The target is a DUF3562 domain-containing protein from Mycobacteriaceae.

Target sequence, possibly a single domain: MAEIAEEQMIIRIERRLIAMYGHLPPDQVAGAIRNARARFEPSTVRDFIPLLIERRARAELAAAT

Starting nanobody (VHH), numbered sequentially along the chain: QVQLQESGGGLVQPGGSLRLSCAASGRSISTFDMSWFRQAPGKEREFVATAYSDDGSTFYADSVQGRFTVSRDNAKNTVYLQMNSLKPEDTAVYYCAIARITRGGSLTPYWGQGTQVTVSS

Predicted complex (target, then binder):
């Protein structure tokens, strides 16, 4: 149940980043999200993980532009 | 060390408004993403809103999008949550929170003590 809520938040973050970086291919946004998810996969403290995923993905995408 | 103290909770009727404050001490909040979470009795803590420190952008849970607004005042070292169009399901203890990444890459959360919001007729 908590894992499903985390996933739903990440999906909303991806949609937000696609809109924010509308000049980049959506697959690039998906890739940045995937990289960030892998970075935080081992963490046991999950409350902040979607927010940290967004921060790391935004940093990757900003560097690409 | 950062210490967080929420205030502004109370009893309000459905459709009403309330503004929560989270005063930080020990460190400036200017470099931290500031988040609100809430926990209703018998339920897991859930995310509400965050104000990102780098560009001032915000992100909200679907259940509060359009009704709640998070903001920060770095001069007062305080973050706010403006809650409009309140519903009974918004009844919860509201927590202000930050997460720090330690030198080793570990995540360390800091939580306030919480403030009770009750939406009832």
């Amino acid at each position: 149940m908590a894992e499903i809520a985390e996933e739903q938040m990440i999906i909303r973050i991806e949609r937000r980043l696609i809109a924010m970086y509308g000049h980049l291919p959506p697959d690039q946004v998906a890739g940045a999200i995937r990289n960030a998810r892998a970075r935080f996969e081992p963490s046991t403290v999950r409350d902040f993980i979607p927010l940290l995923i967004e921060r790391r993905a935004r940093a990757e995408l900003a560097a690409a532009t | 060390q950062v210490q967080l103290q929420e205030s502004g909770g109370g009893l309000v009727q459905p459709g009403g408004s309330l503004r929560l404050s989270c005063a930080a001490s020990g460190r400036s909040i200017s470099t931290f993403d500031m988040s609100w979470f809430r926990q209703a009795p018998g339920k897991e803590r859930e995310f509400v809103a965050t104000a990102y420190s780098d560009d001032g952008s915000t992100f909200y849970a679907d259940s509060v999008q359009g009704r709640f607004t998070v903001s920060r005042d770095n001069a007062k070292n305080t973050v706010y949550l403006q809650m409009n169009s309140l519903k009974p399901e918004d009844t919860a203890v509201y927590y202000c929170a930050i997460a720090r990444i330690t030198r080793g890459g570990s995540l360390t959360p800091y939580w306030g003590q919480g403030t009770q919001v009750t939406v009832s007729s």

All structures and binding effects described here are predicted by computation, not measured.

The first step makes two mutations in the starting binder: T50N in CDR2, where the threonine rests against target L51, and A99N in CDR3, where the alanine lies on target F48. Predicted binding is improved, and the double mutant becomes the incumbent. Each asparagine keeps its predecessor's partner. Nearby, binder Y52 gains contact with target R16, while binder S53 loses its hydrogen bond to target R55, D54 its packing on R55, and T58 its backbone hydrogen bond to R16. These shifts do not readily explain the gain, and neither mutation can be credited alone.

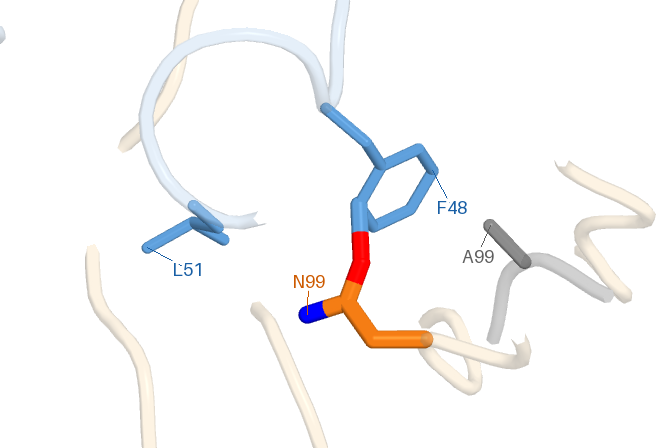
A99N beside target F48 and L51, with the old side chain in gray, the new one in orange and target residues in blue. These views use one predicted model apiece and draw its polar contacts as dashes; the discussion ignores those that don't recur across predictions.

T58Y replaces a CDR2 threonine that only grazes target R16. The variant scores below the incumbent and is dropped. The tyrosine makes no more contact with R16 than the threonine does, so the ring adds bulk without finding a partner, though the contacts give no clear cause for the loss.

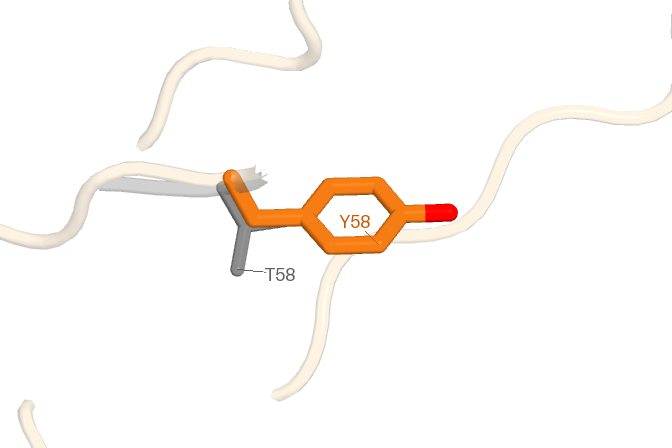
T58Y, with no target residue near enough to be drawn.

In CDR1, binder D33 forms a salt bridge with target R55, and the next step makes D33Y. Predicted affinity is much lower, so the aspartate stays. The variant cannot be placed on the target with confidence. Tyrosine removes the negative charge that complements the arginine and needs much more room, and either change could be responsible.

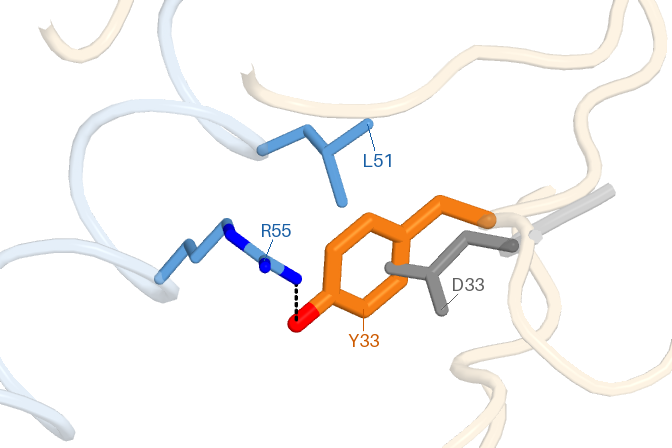
D33Y with target L51 and R55.

P109S alters a CDR3 proline that sits against target F48. Predicted binding is essentially unchanged, and the incumbent is kept. Serine still touches F48, although binder L107 loses its own contact with that ring. The rigidity of proline seems dispensable here, at least when another small residue takes its place.

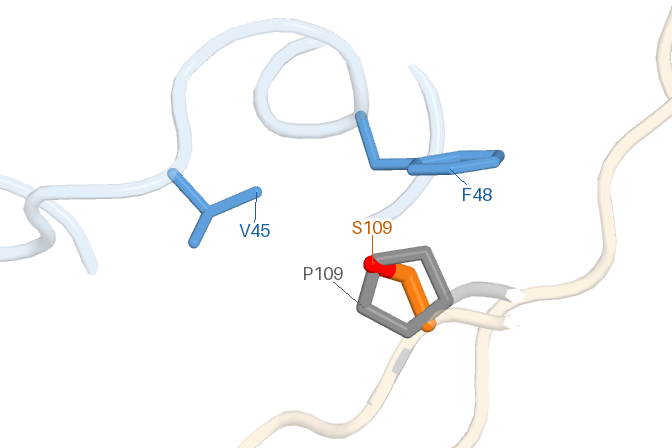
P109S with target V45 and F48.

Binder D55, in CDR2, is only marginally in contact with target R58 when it is mutated by D55N. The modelled interaction gets stronger, and this variant takes over as the incumbent. The asparagine is just as marginal, but binder D33, Y52 and D54 all gain packing against target R55, while Y52 loses contact with R16 and L107 with F48. Removing a poorly paired charge next to binder D54 may let the loop settle more closely around the target's R55.

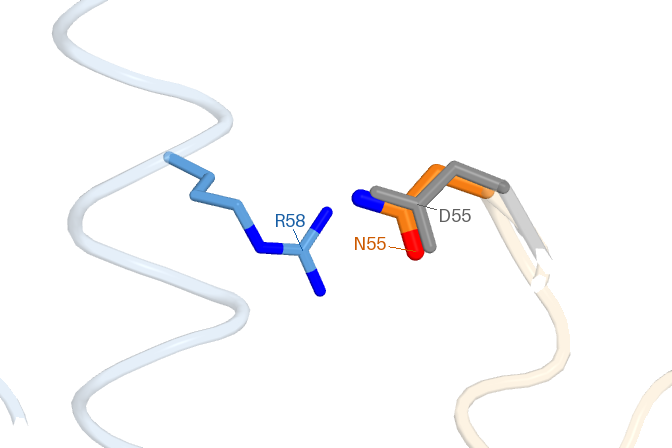
D55N near target R58, with the old binder superposed on the new pose.

The next mutation is S57V, at a CDR2 serine that hydrogen bonds to target R16 in the incumbent. The result is inferior by the score and is not kept. Valine merely brushes target R16 and R58. Binder F59 picks up contact with target L51, but D33 loses its packing on R55. The likely cost is the hydroxyl, since a hydrocarbon side chain cannot accept a hydrogen bond from arginine.

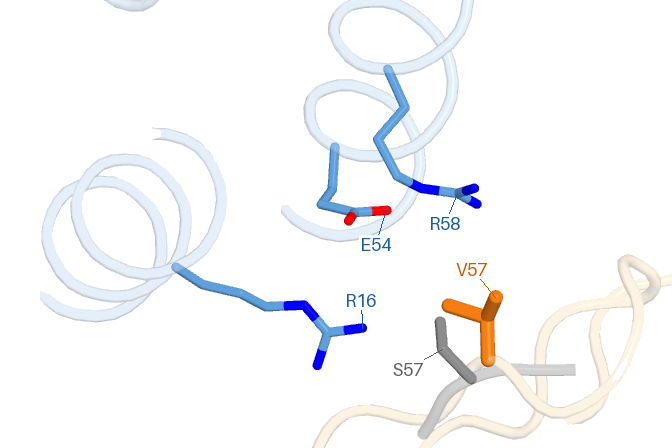
S57V among target R16, E54 and R58.

D33F returns to the binder aspartate that pairs with target R55 and now also packs against it. Predicted binding is sharply reduced, and the mutation is discarded. As with tyrosine, no reliable complex emerges. Aromatic rings can stack on arginine, but neither ring substitutes for the aspartate here, which suggests a need for its charge, its small size or both.

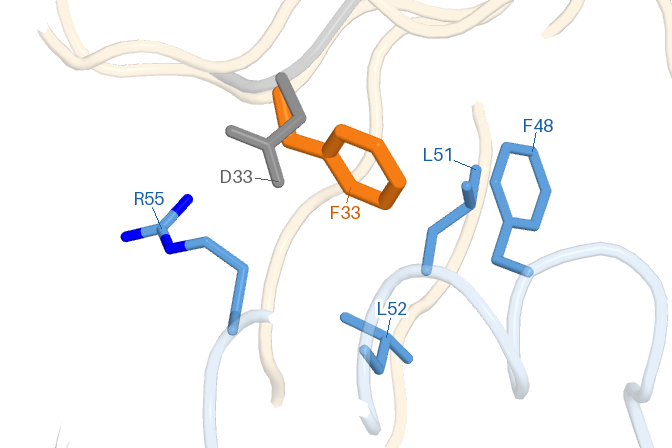
D33F overlaid on the earlier design's pose, with target F48, L51, L52 and R55.

One step combines N99R and P109Y in CDR3, where the asparagine touches target F48 and the proline touches both V45 and F48. The pair scores far below the incumbent, and neither is carried forward. The binding pose is too uncertain to assign contacts. Two large side chains may overcrowd the space around F48, and the arginine also brings a charge to a hydrophobic patch, but their effects cannot be separated.

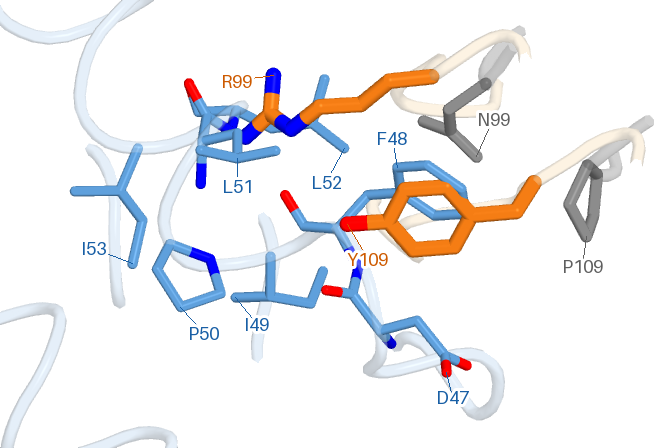
N99R and P109Y overlaid on the earlier design's pose, with target residues D47 to I53, including F48.

With S57Y, a tyrosine replaces the binder serine that hydrogen bonds to target R16. The modelled interaction gets weaker, so S57 remains. The ring reaches target M20, but the bond to R16 is gone and binder Y52 no longer packs on R55. Tyrosine has a hydroxyl too, though presumably too far from the backbone to do the same job. For both valine and tyrosine, new nonpolar contact apparently fails to make up for the lost hydrogen bond.

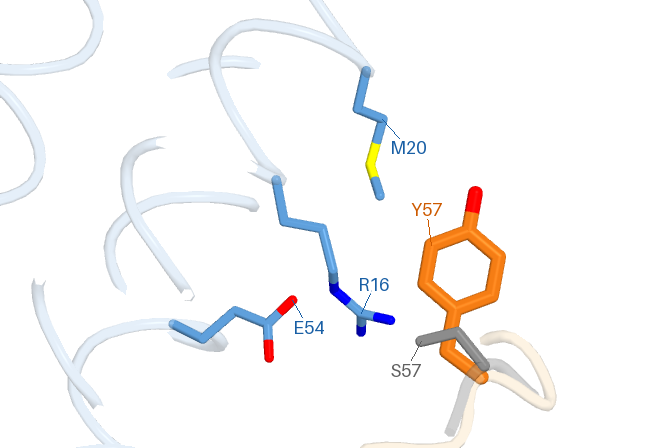
S57Y with target R16, M20 and E54.

N50G removes the binder side chain that lies against target L51. The variant is far inferior by the score and is set aside. It has no dependable pose on the target. Glycine probably leaves a gap next to L51, and it may also make the start of CDR2 more flexible.

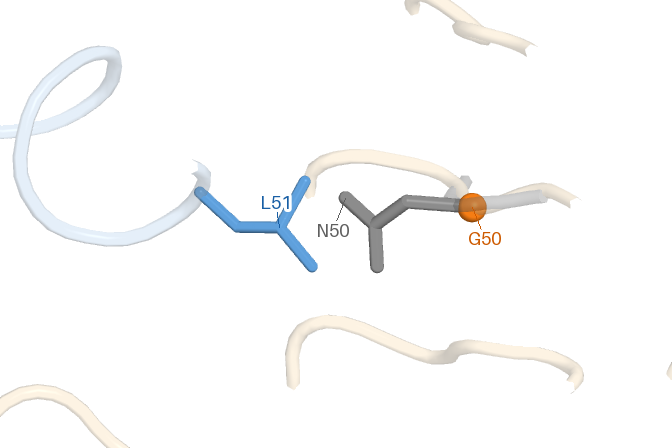
N50G beside target L51, overlaid on the earlier design's pose.

At the same position, N50L swaps the asparagine touching target L51 for a hydrophobic residue. Predicted affinity is again much lower, and the incumbent keeps N50. Here too the binder cannot be confidently placed. Leucine might look like a natural partner for another leucine, yet only threonine and asparagine have given a credible complex. The site may need a compact polar side chain that fills the space without crowding it.

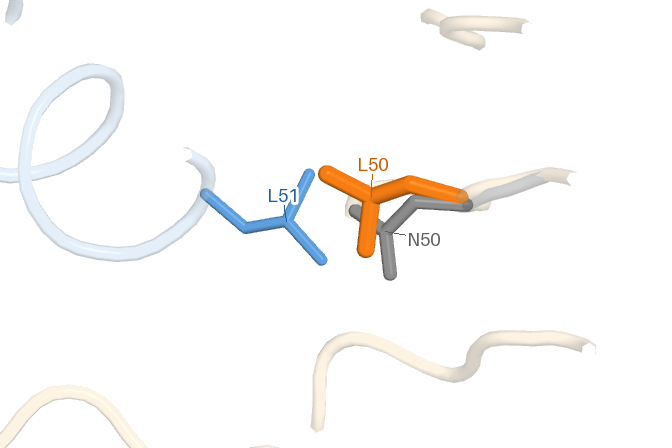
N50L beside target L51, overlaid on the earlier design's pose.

L107I exchanges a CDR3 leucine, in contact with target V45 and L52, for its isomer. Predicted binding is greatly improved, making this variant the new incumbent. Isoleucine touches the same residues, so the contacts alone do not account for the size of the gain. Its branch lies closer to the backbone, which may fit this hydrophobic surface better or steady the loop.

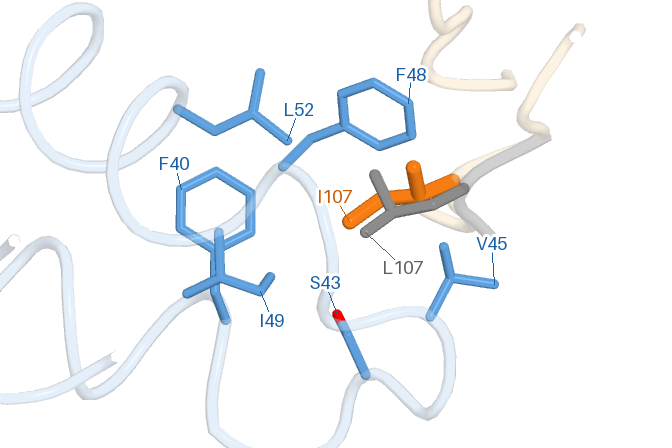
L107I with target F40, S43, V45, F48, I49 and L52.

Binder S28 in CDR1 has no consistent contact with the target, and this step makes S28T. The variant scores level with the incumbent and is not adopted. Threonine is equally uninvolved, as expected for a conservative change away from the interface.

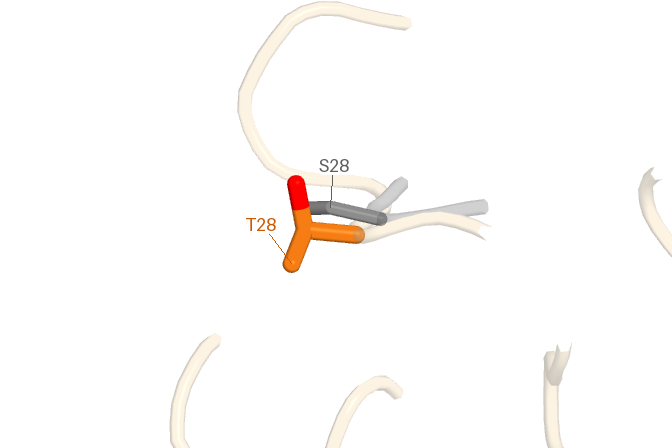
S28T, with no target residue within drawing range.

T58S trims a methyl group from a binder residue whose backbone, in the current incumbent, again hydrogen bonds to target R16. Predicted affinity stays about the same, and T58 is retained. Serine preserves the bond, which does not use the side chain. Taken with the tyrosine result, this suggests that the position accepts small residues more readily than a bulky ring.

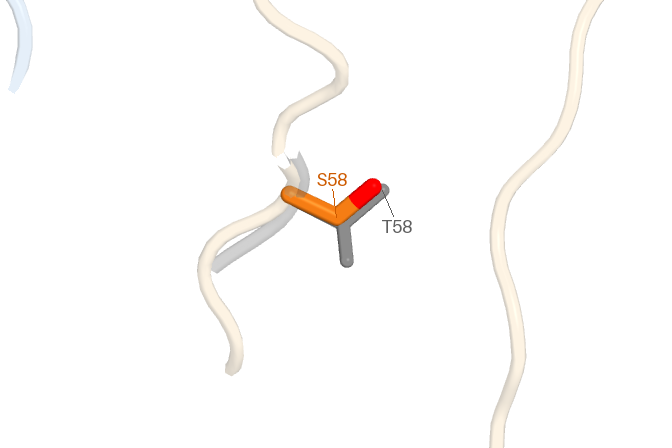
T58S, shown without target residues because none lies close enough.

Y52R replaces a CDR2 tyrosine that packs against target L51, E54 and R55 and hydrogen bonds to E54. The modelled interaction gets much weaker, and the tyrosine is kept. Although arginine could in principle pair with E54, it ends up near the positive charges of target R55 and R58, and binder S57 loses its hydrogen bond to R16. Repulsion, together with the loss of the ring's packing, is the likely cause.

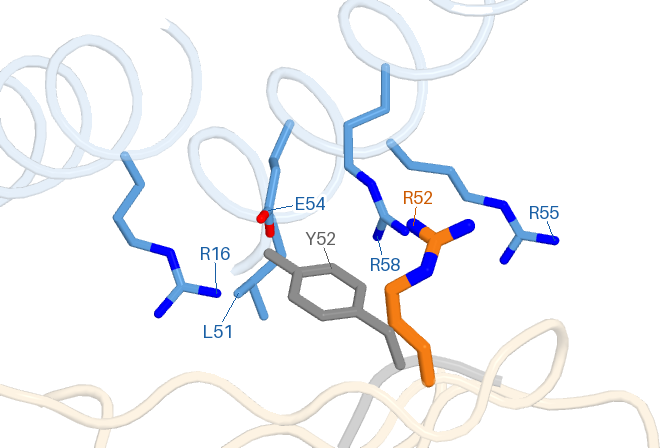
Y52R with target R16, L51, E54, R55 and R58.

R103D reverses the charge of a CDR3 residue that has no lasting contact with the target. Predicted binding is effectively unchanged, so the incumbent stands. The aspartate comes just within reach of target R39 but forms no salt bridge. An opposite charge seems to add little when it sits only at the fringe of the interface.

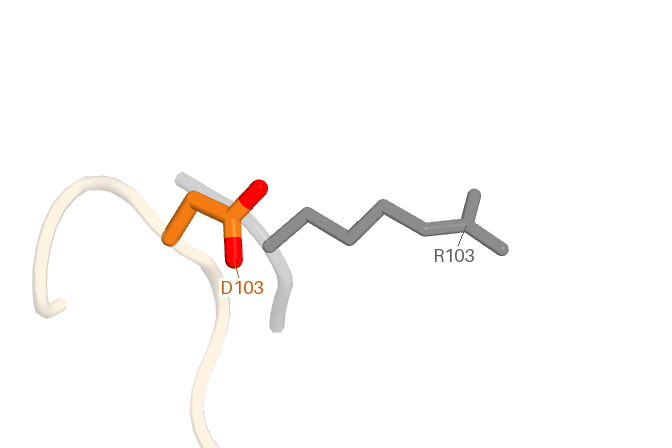
R103D, with no target residue close enough to appear.

The best design overall carries T50N, A99N, D55N and L107I. It scores far above the starting nanobody, and its interface is predicted with confidence.

Its sequence is: QVQLQESGGGLVQPGGSLRLSCAASGRSISTFDMSWFRQAPGKEREFVANAYSDNGSTFYADSVQGRFTVSRDNAKNTVYLQMNSLKPEDTAVYYCAINRITRGGSITPYWGQGTQVTVSS

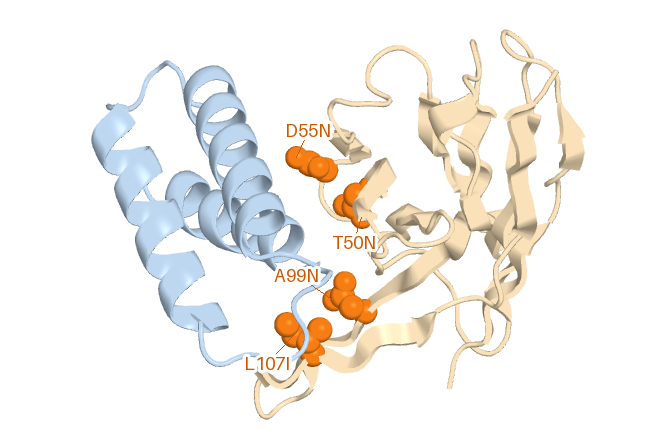
The whole final complex, with the target in pale blue, the binder in pale orange and the side chains that differ from the start as orange spheres.

The predictions favor a binder that covers the target's hydrophobic patch closely and meets the surrounding arginines with acidic or polar groups. On the patch, target V45 and L52 prefer isoleucine to leucine at binder position 107, with I101 lying against target F40 and L52. Target F48 is ringed by binder F37, A97, N99, P109 and W111, and position 109 also tolerates serine. Beside target L51, position 50 is best filled by a compact polar residue.

Around the arginines, the predictions favor aspartate at binder position 33 for target R55, tyrosine at 52 for L51, E54 and R55, serine at 57 for R16, and a small residue at 58. Binder D54 pairs with target R55 and R58, while neutral asparagine is preferred to another aspartate at 55. Other contacts in the final model are untested by mutation: binder F59 on target M9, R12, I13 and R16, F47 on M9 and L51, the Y60 backbone and D62 with R12, and R45 with D47.

The changes to avoid, by these predictions, are aromatic rings at binder positions 33, 57 and 58, valine at 57, glycine or leucine at 50, a positive charge at 52, and large residues at 99 and 109 together.